This site asks a binder to cover exposed hydrophobic side chains on neighbouring helices while also accommodating the polar groups and charges around them. Burying nonpolar surface is favorable, but a polar group that loses its water needs a new partner. The target is an anti-sigma factor antagonist from Desulfovibrionaceae, and the binder is a 119-residue nanobody. All structures and binding changes here are a computational model's predictions, not observations.

Target sequence: MGAGWKMESSIDKALIKIIGEVDFTGTPELREEMHDFVKNTAGEVQVDLSELDYLDSSGLASLIELRRILSKEGRSVRIIAVTEQVDRLLNLTQVKSLFGVT

Starting nanobody: EVQLVESGGGLVQAGGSLRLSCAASGFTVRINIMGWYRQAPGKQRVVVASILAGGFTIYANSVKGRFTISRDNAKNTVYLQMNSLKPEDTAVYYCARLELEPGGIVISWGQGTQVTVSS

In silico complex, binder last:
Amino acid sequence: MGAGWKMESSIDKALIKIIGEVDFTGTPELREEMHDFVKNTAGEVQVDLSELDYLDSSGLASLIELRRILSKEGRSVRIIAVTEQVDRLLNLTQVKSLFGVT
Amino acid sequence: EVQLVESGGGLVQAGGSLRLSCAASGFTVRINIMGWYRQAPGKQRVVVASILAGGFTIYANSVKGRFTISRDNAKNTVYLQMNSLKPEDTAVYYCARLELEPGGIVISWGQGTQVTVSS
Repeated sequence: MGAGWKMESSIDKALIKIIGEVDFTGTPELREEMHDFVKNTAGEVQVDLSELDYLDSSGLASLIELRRILSKEGRSVRIIAVTEQVDRLLNLTQVKSLFGVT
Repeated sequence: EVQLVESGGGLVQAGGSLRLSCAASGFTVRINIMGWYRQAPGKQRVVVASILAGGFTIYANSVKGRFTISRDNAKNTVYLQMNSLKPEDTAVYYCARLELEPGGIVISWGQGTQVTVSS
């Protein structure tokens, strides 16, 4: 399960794209990259999950941590694209409500 | 073999409390997405609370502040503490494990435990 994922980023757009399969073995590195990205950007972060094929509980928790970090700086996060499968997971866990209307 | 066995349901008066337990076998609750769901008569099954790896919890708005999901990793068990119960909370409560796979979402359900809240 090693590096079956990657993150592509645009500092100018404050955009990250997570591609492939993220599980607990890849999550520490993903979190580190997310922290670095936040450190180097400003404003709302946009997250593209349209090429994310697999996500377990650890990966889902990483998205929530991203939101928490940004919230401490008065910044927001928006998920701009998802696959049908990931969208259903976000609904079934109520995670989507964290990124929607409060 | 994945098994989820719920317990702790029953009849309680409005304002009362119940604690549901979900004993899991065949997988480790600590690293999985676990949730409690409920289905009232004639209604669809809806999420009540979820707990993720790392212990992060999410709640449906209707139960926030009244219900608490937790787990005991040593016992491989997930709990739902239900306080300030209302008649509207009457339902069969199900424990579930959710996992995303290439073919879609796989949900492993328990058999459910009835919670009845009298007015």

Numbering is sequential along each chain and follows no antibody scheme. Each round alters the parent, the best design so far. Changed residues always belong to the binder, and the residues they touch to the target.

## Round 1: N32S, L52I

N32 in CDR1 grazes target S57, and L52 in CDR2 rests on the helical L60. Together, N32S and L52I strengthen predicted binding.

S32 makes a backbone hydrogen bond to S57, and I52 reaches L60, A61 and I64. Binder F56 trades target L98 for A61 and R68. A better fit along this helix may explain the gain, though neither change is isolated. Both carry forward.

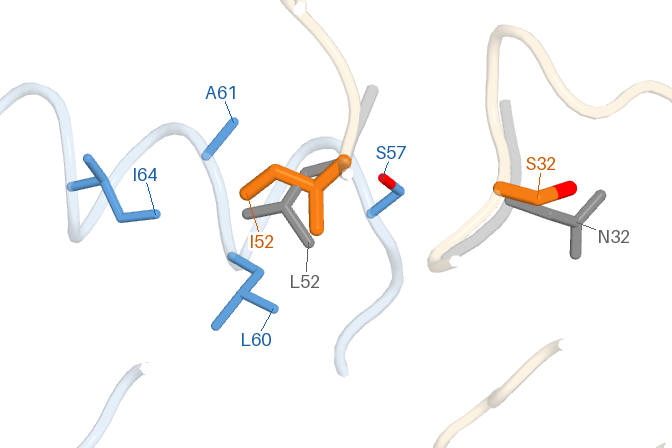
L52I and N32S beside target S57, L60, A61 and I64, with old side chains gray, new ones orange and target residues blue. In every panel, a dashed line is a polar contact in that particular model; a bond that most other predictions lack is treated as absent in the text.

## Round 2: I33S

I33 in CDR1 sits against target D56, S57, L60 and L89. The predicted interaction suffers severely with I33S.

No reliable bound arrangement emerges. Isoleucine spans leucines from two helices, a gap that small, polar serine probably cannot fill. The parent stays.

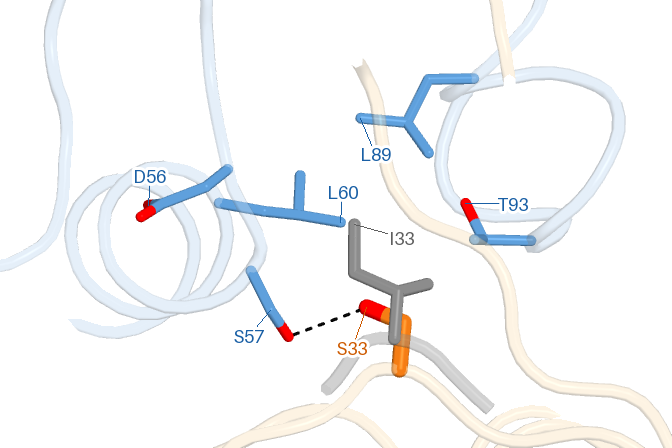
I33S amid target D56, S57, L60, L89 and T93.

## Round 3: A53L

A53 in CDR2 touches target S57 and S58, and its backbone hydrogen-bonds to S57. Once A53L is introduced, the modelled binder is neither appreciably tighter nor weaker.

Leucine keeps these contacts and adds F24, so there seems to be room here but little reward for filling it. Alanine stays.

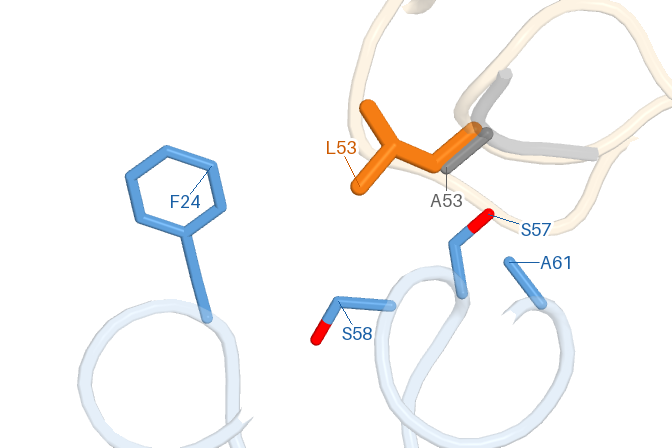
A53L near target F24, S57, S58 and A61.

## Round 4: Y59Q, P102R, I105V

Y59 in CDR2 brushes target Q94. In CDR3, P102 skims E21, D53 and Y54, while I105 lies against R88 and L89. Following Y59Q, P102R and I105V, the target is expected to be bound better than by the parent.

R102 forms salt bridges with E21 and D53, V105 keeps isoleucine's partners, and Q59 has no stable contact. Charge pairing is one possible cause, but this round cannot apportion credit. All three carry forward.

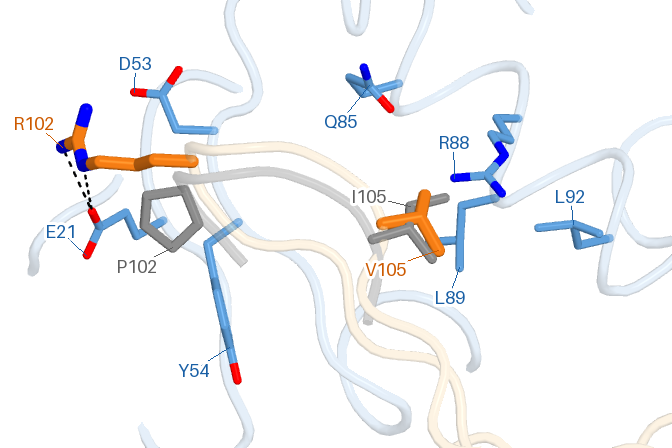
I105V and P102R with target E21, D53, R88 and L89.

## Round 5: R102P

This reversion removes the arginine paired with target E21 and D53. Predicted binding after R102P: about unchanged.

Proline makes only glancing contacts, so the salt bridges appear to add little, perhaps because water competes for these charges. That points to Y59Q, I105V or both for the previous gain. The parent keeps R102.

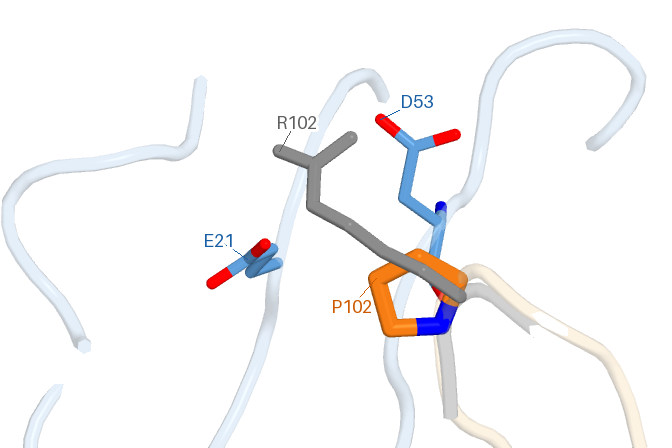
R102P opposite target E21 and D53.

## Round 6: F56V, L98V, L100I

F56 in CDR2 contacts target I64 and L98. In CDR3, the binder's own L98 covers L89 and L92, and L100 meets Y54, L55 and Q85. Relative to the parent, F56V, L98V and L100I lower computed affinity.

V56 retains only I64, V98 scarcely reaches its leucines, and I100 loses Q85. Framework residues Y37 and V47 also lose packing against target L92. Smaller or differently branched side chains probably leave gaps, and none is kept.

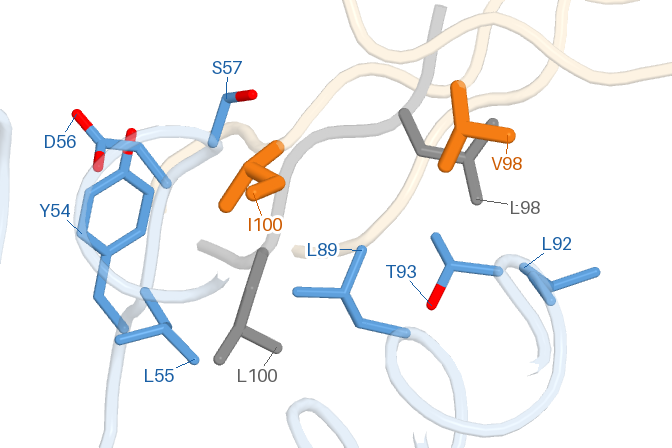
L100I and L98V facing target Y54, L55, L89 and L92.

## Round 7: I31H, L98E, L100Q

I31 in CDR1 grazes target S57, L98 covers L89 and L92, and L100 meets Y54, L55 and Q85. I31H, L98E and L100Q greatly weaken predicted binding.

The variant cannot be placed with confidence and is dropped. A carboxylate and an amide would likely be costly to bury against leucines, though the individual effects are unknown.

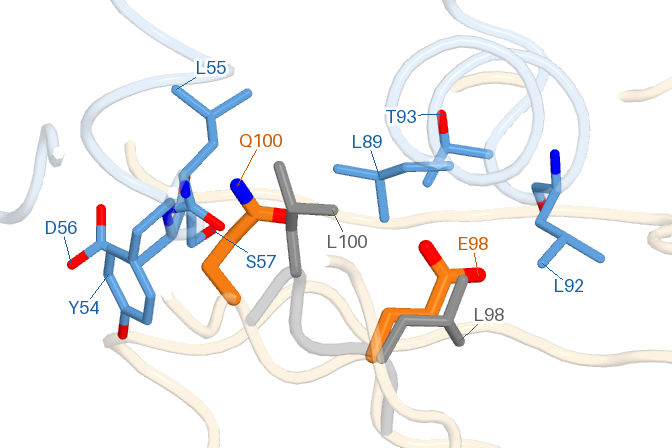
L100Q and L98E laid onto the parent's pose, near target Y54, L55, L89 and L92.

## Round 8: I52H, F56W, E101Y

I52 contacts target L60, A61 and I64, F56 contacts I64 and L98, and E101 in CDR3 skims D53 and Y54. The modelled interaction suffers with I52H, F56W and E101Y.

H52 shifts to T93, W56 lies on A61 and I64, and Y101 remains peripheral. Binder R102 loses its bridge to D53. The bulkier rings may disturb how CDR2 sits. The parent stays.

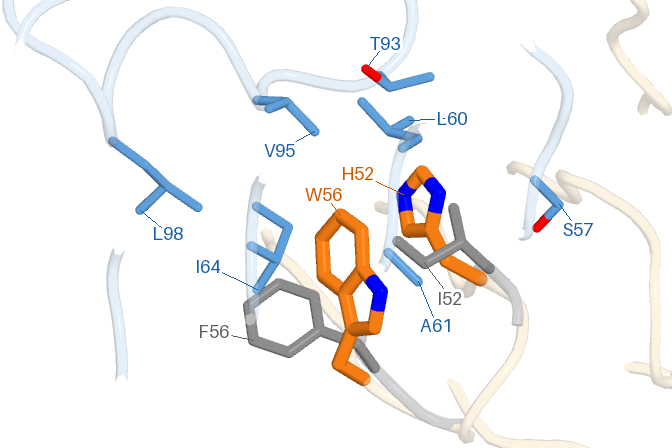
I52H and F56W with target L60, A61, I64, T93 and L98.

## Round 9: S32Q, V105M

S32 has a backbone hydrogen bond to target S57, and V105 rests on R88 and L89. Once S32Q and V105M are introduced, the nanobody becomes a weaker binder in the model.

M105 adds L92, but Q32 loses the hydrogen bond and binder R102 parts from D53. The loss at S57 or crowding by methionine could be responsible. Neither change is kept.

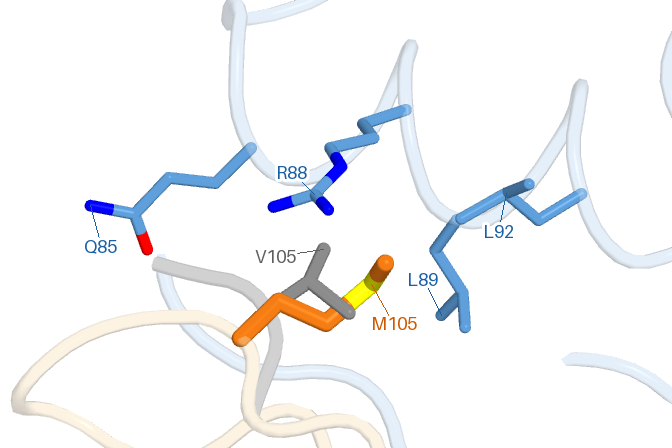
V105M against target Q85, R88, L89 and L92.

## Round 10: L100M

L100 lies between target loop residues Y54 and L55 and the helical Q85. Following L100M, the target is predicted to be bound better than by the parent.

Methionine keeps those partners and extends to V86 and L89, while binder V105 gains a backbone hydrogen bond to R88. A flexible, unbranched, nonpolar chain plausibly reaches further into this recess. M100 carries forward.

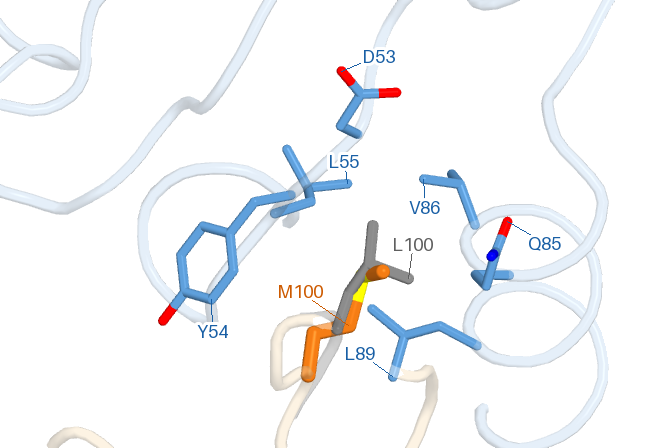
L100M among target Y54, L55, Q85, V86 and L89.

## Round 11: M100L, V105Y

M100 occupies the recess between loop and helix, and V105 contacts target R88 and L89. Computed binding after M100L and V105Y: sharply reduced.

L100 loses Y54 and V86. Y105 gains L92 but gives up L89 and the hydrogen bond to R88. The drop seems too large for the reversion alone, suggesting that tyrosine fits poorly. The parent stays.

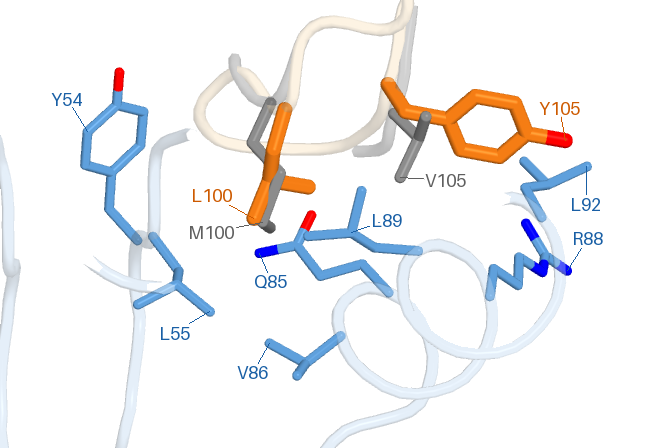
M100L and V105Y with target Y54, V86, R88, L89 and L92.

## Round 12: A53R, R102P

A53 touches and hydrogen-bonds to target S57, while R102 has no lasting contact in this parent. Against that baseline, A53R and R102P lower predicted affinity.

R53 adds contact with F24 and S58, including a hydrogen bond to S58, and P102 stays unengaged. These contacts do not explain the loss. Round 5 casts suspicion on A53R, although its parent differed. Neither change is kept.

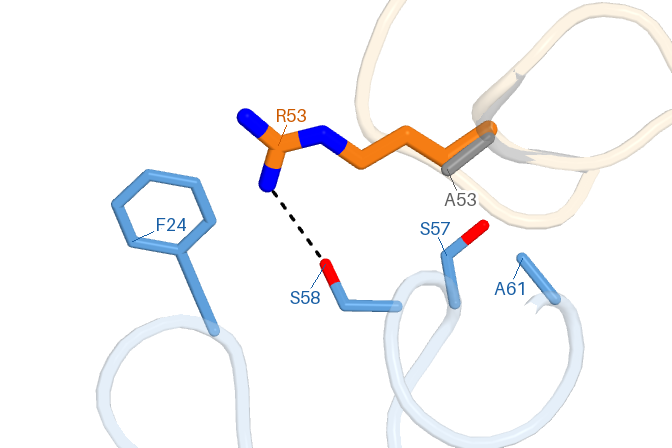
A53R near target F24, S57, S58 and A61.

## Round 13: I31T, A53L, M100N

I31 brushes target S57, A53 bonds to it, and M100 contacts Y54, L55, Q85, V86 and L89. I31T, A53L and M100N greatly weaken modelled binding.

T31 stays marginal, L53 adds S58, and binder S32 loses its bond to S57. N100 hydrogen-bonds to Y54, L55 and Q85 but packs only against Y54 and L89. The polar bonds probably fail to repay the lost nonpolar burial. The parent stays.

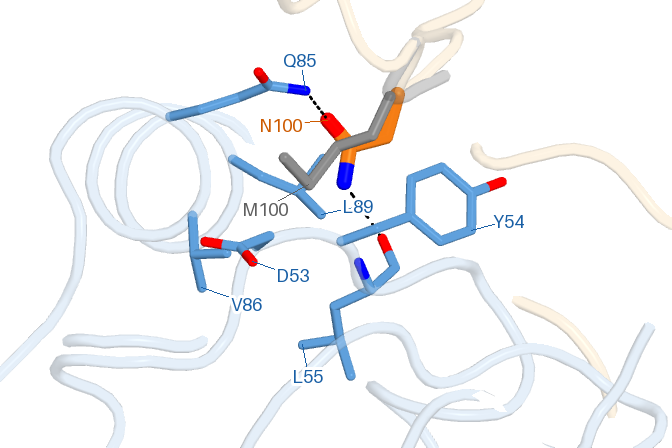
M100N among target Y54, L55, Q85, V86 and L89.

## Round 14: I58N, L98W, M100F

I58 in CDR2 lies on target Q94 and V95, L98 covers L89 and L92, and M100 fills the recess. The predicted interaction suffers badly with I58N, L98W and M100F.

There is no dependable complex to inspect. The aromatic rings may overcrowd the interface while asparagine removes hydrophobic cover. All three are dropped.

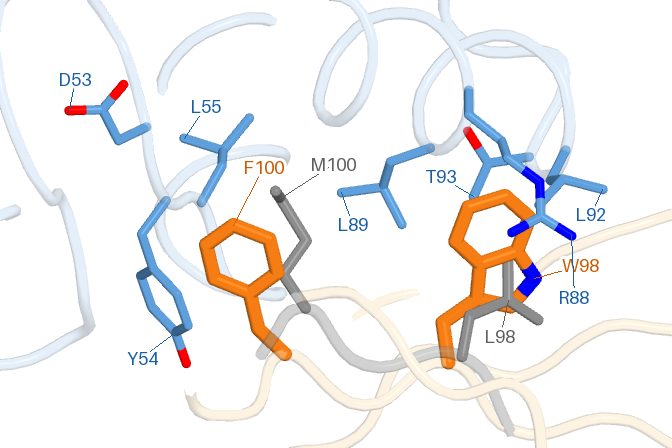
M100F and L98W laid onto the parent's pose, near target Y54, L55, L89 and L92.

## Round 15: Q59Y

Q59 makes no persistent contact with the target. Once Q59Y is introduced, the binder is predicted to be about as tight as before.

Tyrosine only brushes Q94, and binder I58 picks up I64. Position 59 seems to matter little, which indirectly favors I105V as the source of the round 4 gain. Q59 stays.

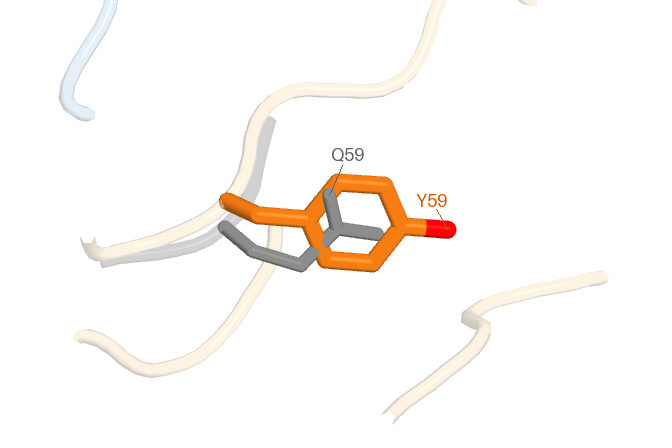
Q59Y, with no target residue close enough to be drawn.

## Round 16: F56L, M100K, I107W

F56 rests on target A61 and I64, M100 fills the recess, and I107 in CDR3 skims R88 and L92. Following F56L, M100K and I107W, the target is expected to be bound far worse than by the parent.

No trustworthy pose results. Burying lysine's charge near V86 and L89 is a plausible cause, though the other changes may contribute. The parent stays.

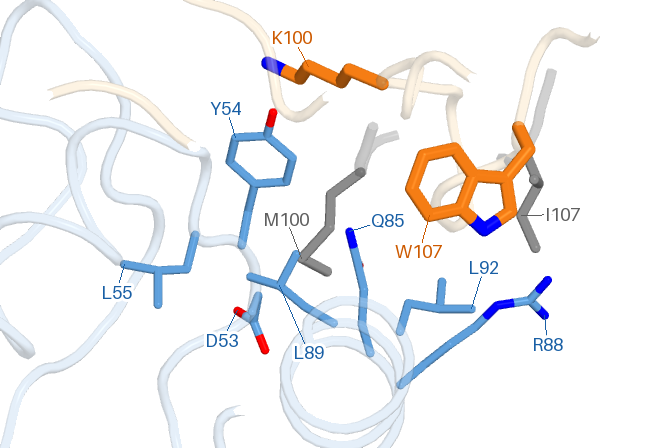
M100K and I107W with target Y54, L55, R88, L89 and L92.

## Round 17: A53L, M100L

A53 sits on target S57, and M100 reaches past Q85 to V86 and L89. Predicted binding after A53L and M100L: reduced.

L53 adds F24 and S58. L100 gains a backbone hydrogen bond with L55 but loses V86 and L89, and binder V105 loses its bond to R88. Given rounds 3 and 10, removing methionine is the likely cause. Neither change is kept.

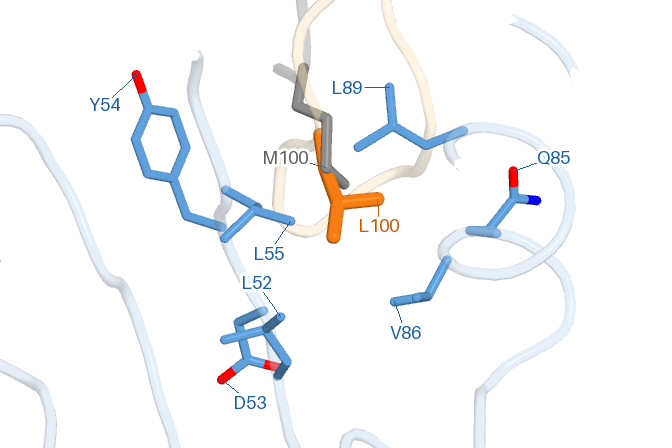
M100L among target Y54, L55, Q85, V86 and L89.

## Round 18: I58Q, M100Q

I58 covers target Q94 and V95, and M100 spans loop and helix. With the parent as baseline, I58Q and M100Q lower computed affinity steeply.

Q58 keeps its partners and adds target L98. Q100 hydrogen-bonds to the backbone of D53 and L55 but packs only against Y54, and binder I33 loses L60. Glutamine is close to methionine in length, so polarity, at either changed position, is the likelier problem. The parent stays.

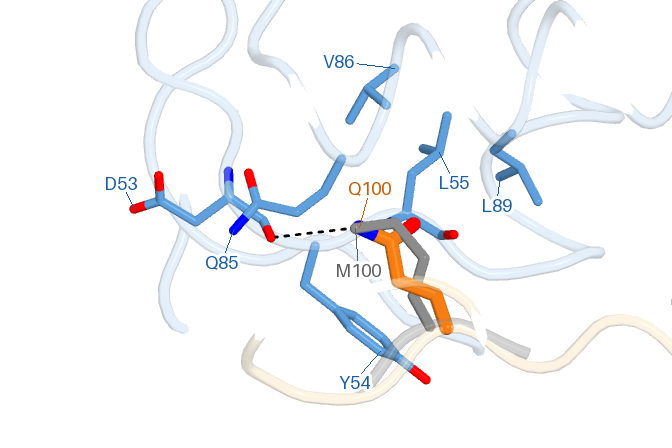
M100Q with target D53, Y54, L55, V86 and L89.

## Round 19: I52P

I52 lies along target L60, A61 and I64. I52P leaves predicted binding essentially unchanged.

Proline turns to T93 and V95 and makes a backbone hydrogen bond to S57, while binder S32 and A53 lose theirs. One set of contacts apparently compensates for the other. I52 stays.

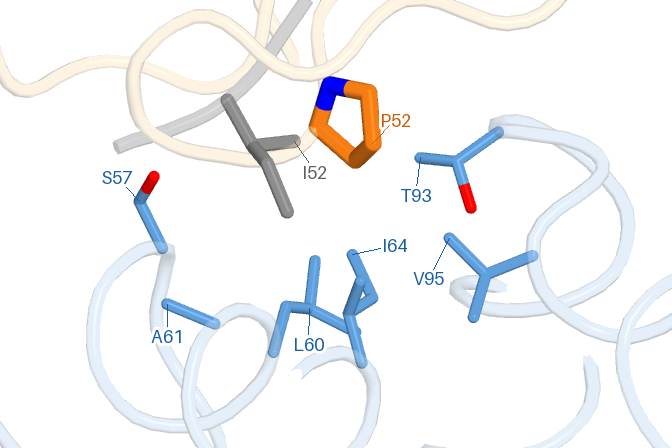
I52P with target S57, L60, A61, I64, T93 and V95.

## The best design and what the target favors

The best design is the round 10 variant, carrying N32S, L52I, Y59Q, L100M, P102R and I105V. It is predicted to bind far better than the start, with a confidently modelled interface.

Final sequence: EVQLVESGGGLVQAGGSLRLSCAASGFTVRISIMGWYRQAPGKQRVVVASIIAGGFTIQANSVKGRFTISRDNAKNTVYLQMNSLKPEDTAVYYCARLEMERGGVVISWGQGTQVTVSS

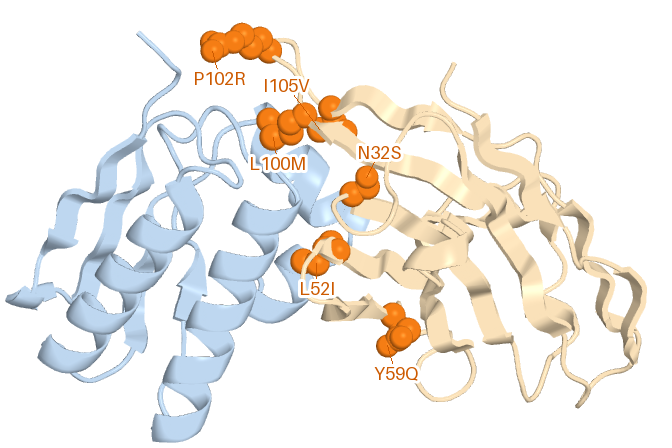
The whole final complex, with the target pale blue, the binder pale orange and side chains that differ from the start as orange spheres.

The predictions favor closely fitted nonpolar side chains across the target's helices. The clearest evidence is for binder I33, bridging target L60 and L89, and for flexible M100, reaching V86 and L89. Combined changes suggest also keeping the binder's aromatic F56, aliphatic I58 and L98, and compact V105. Position 52 accepts isoleucine or proline, and position 53 alanine or leucine.

Hydrogen bonds frame this patch. The backbones of binder S32 and A53 engage target S57, while Y37 and S50, neither of them varied, bond to the backbone of target L92 and T93. Binder positions 59 and 102 appear to offer little, even when the latter forms salt bridges.

The predictions disfavor serine at binder position 33, along with variants that put polar or charged groups at 58, 98 or 100, or large rings at 98, 100 or 105. Extra hydrogen bonds do not appear to make up for lost hydrophobic fit.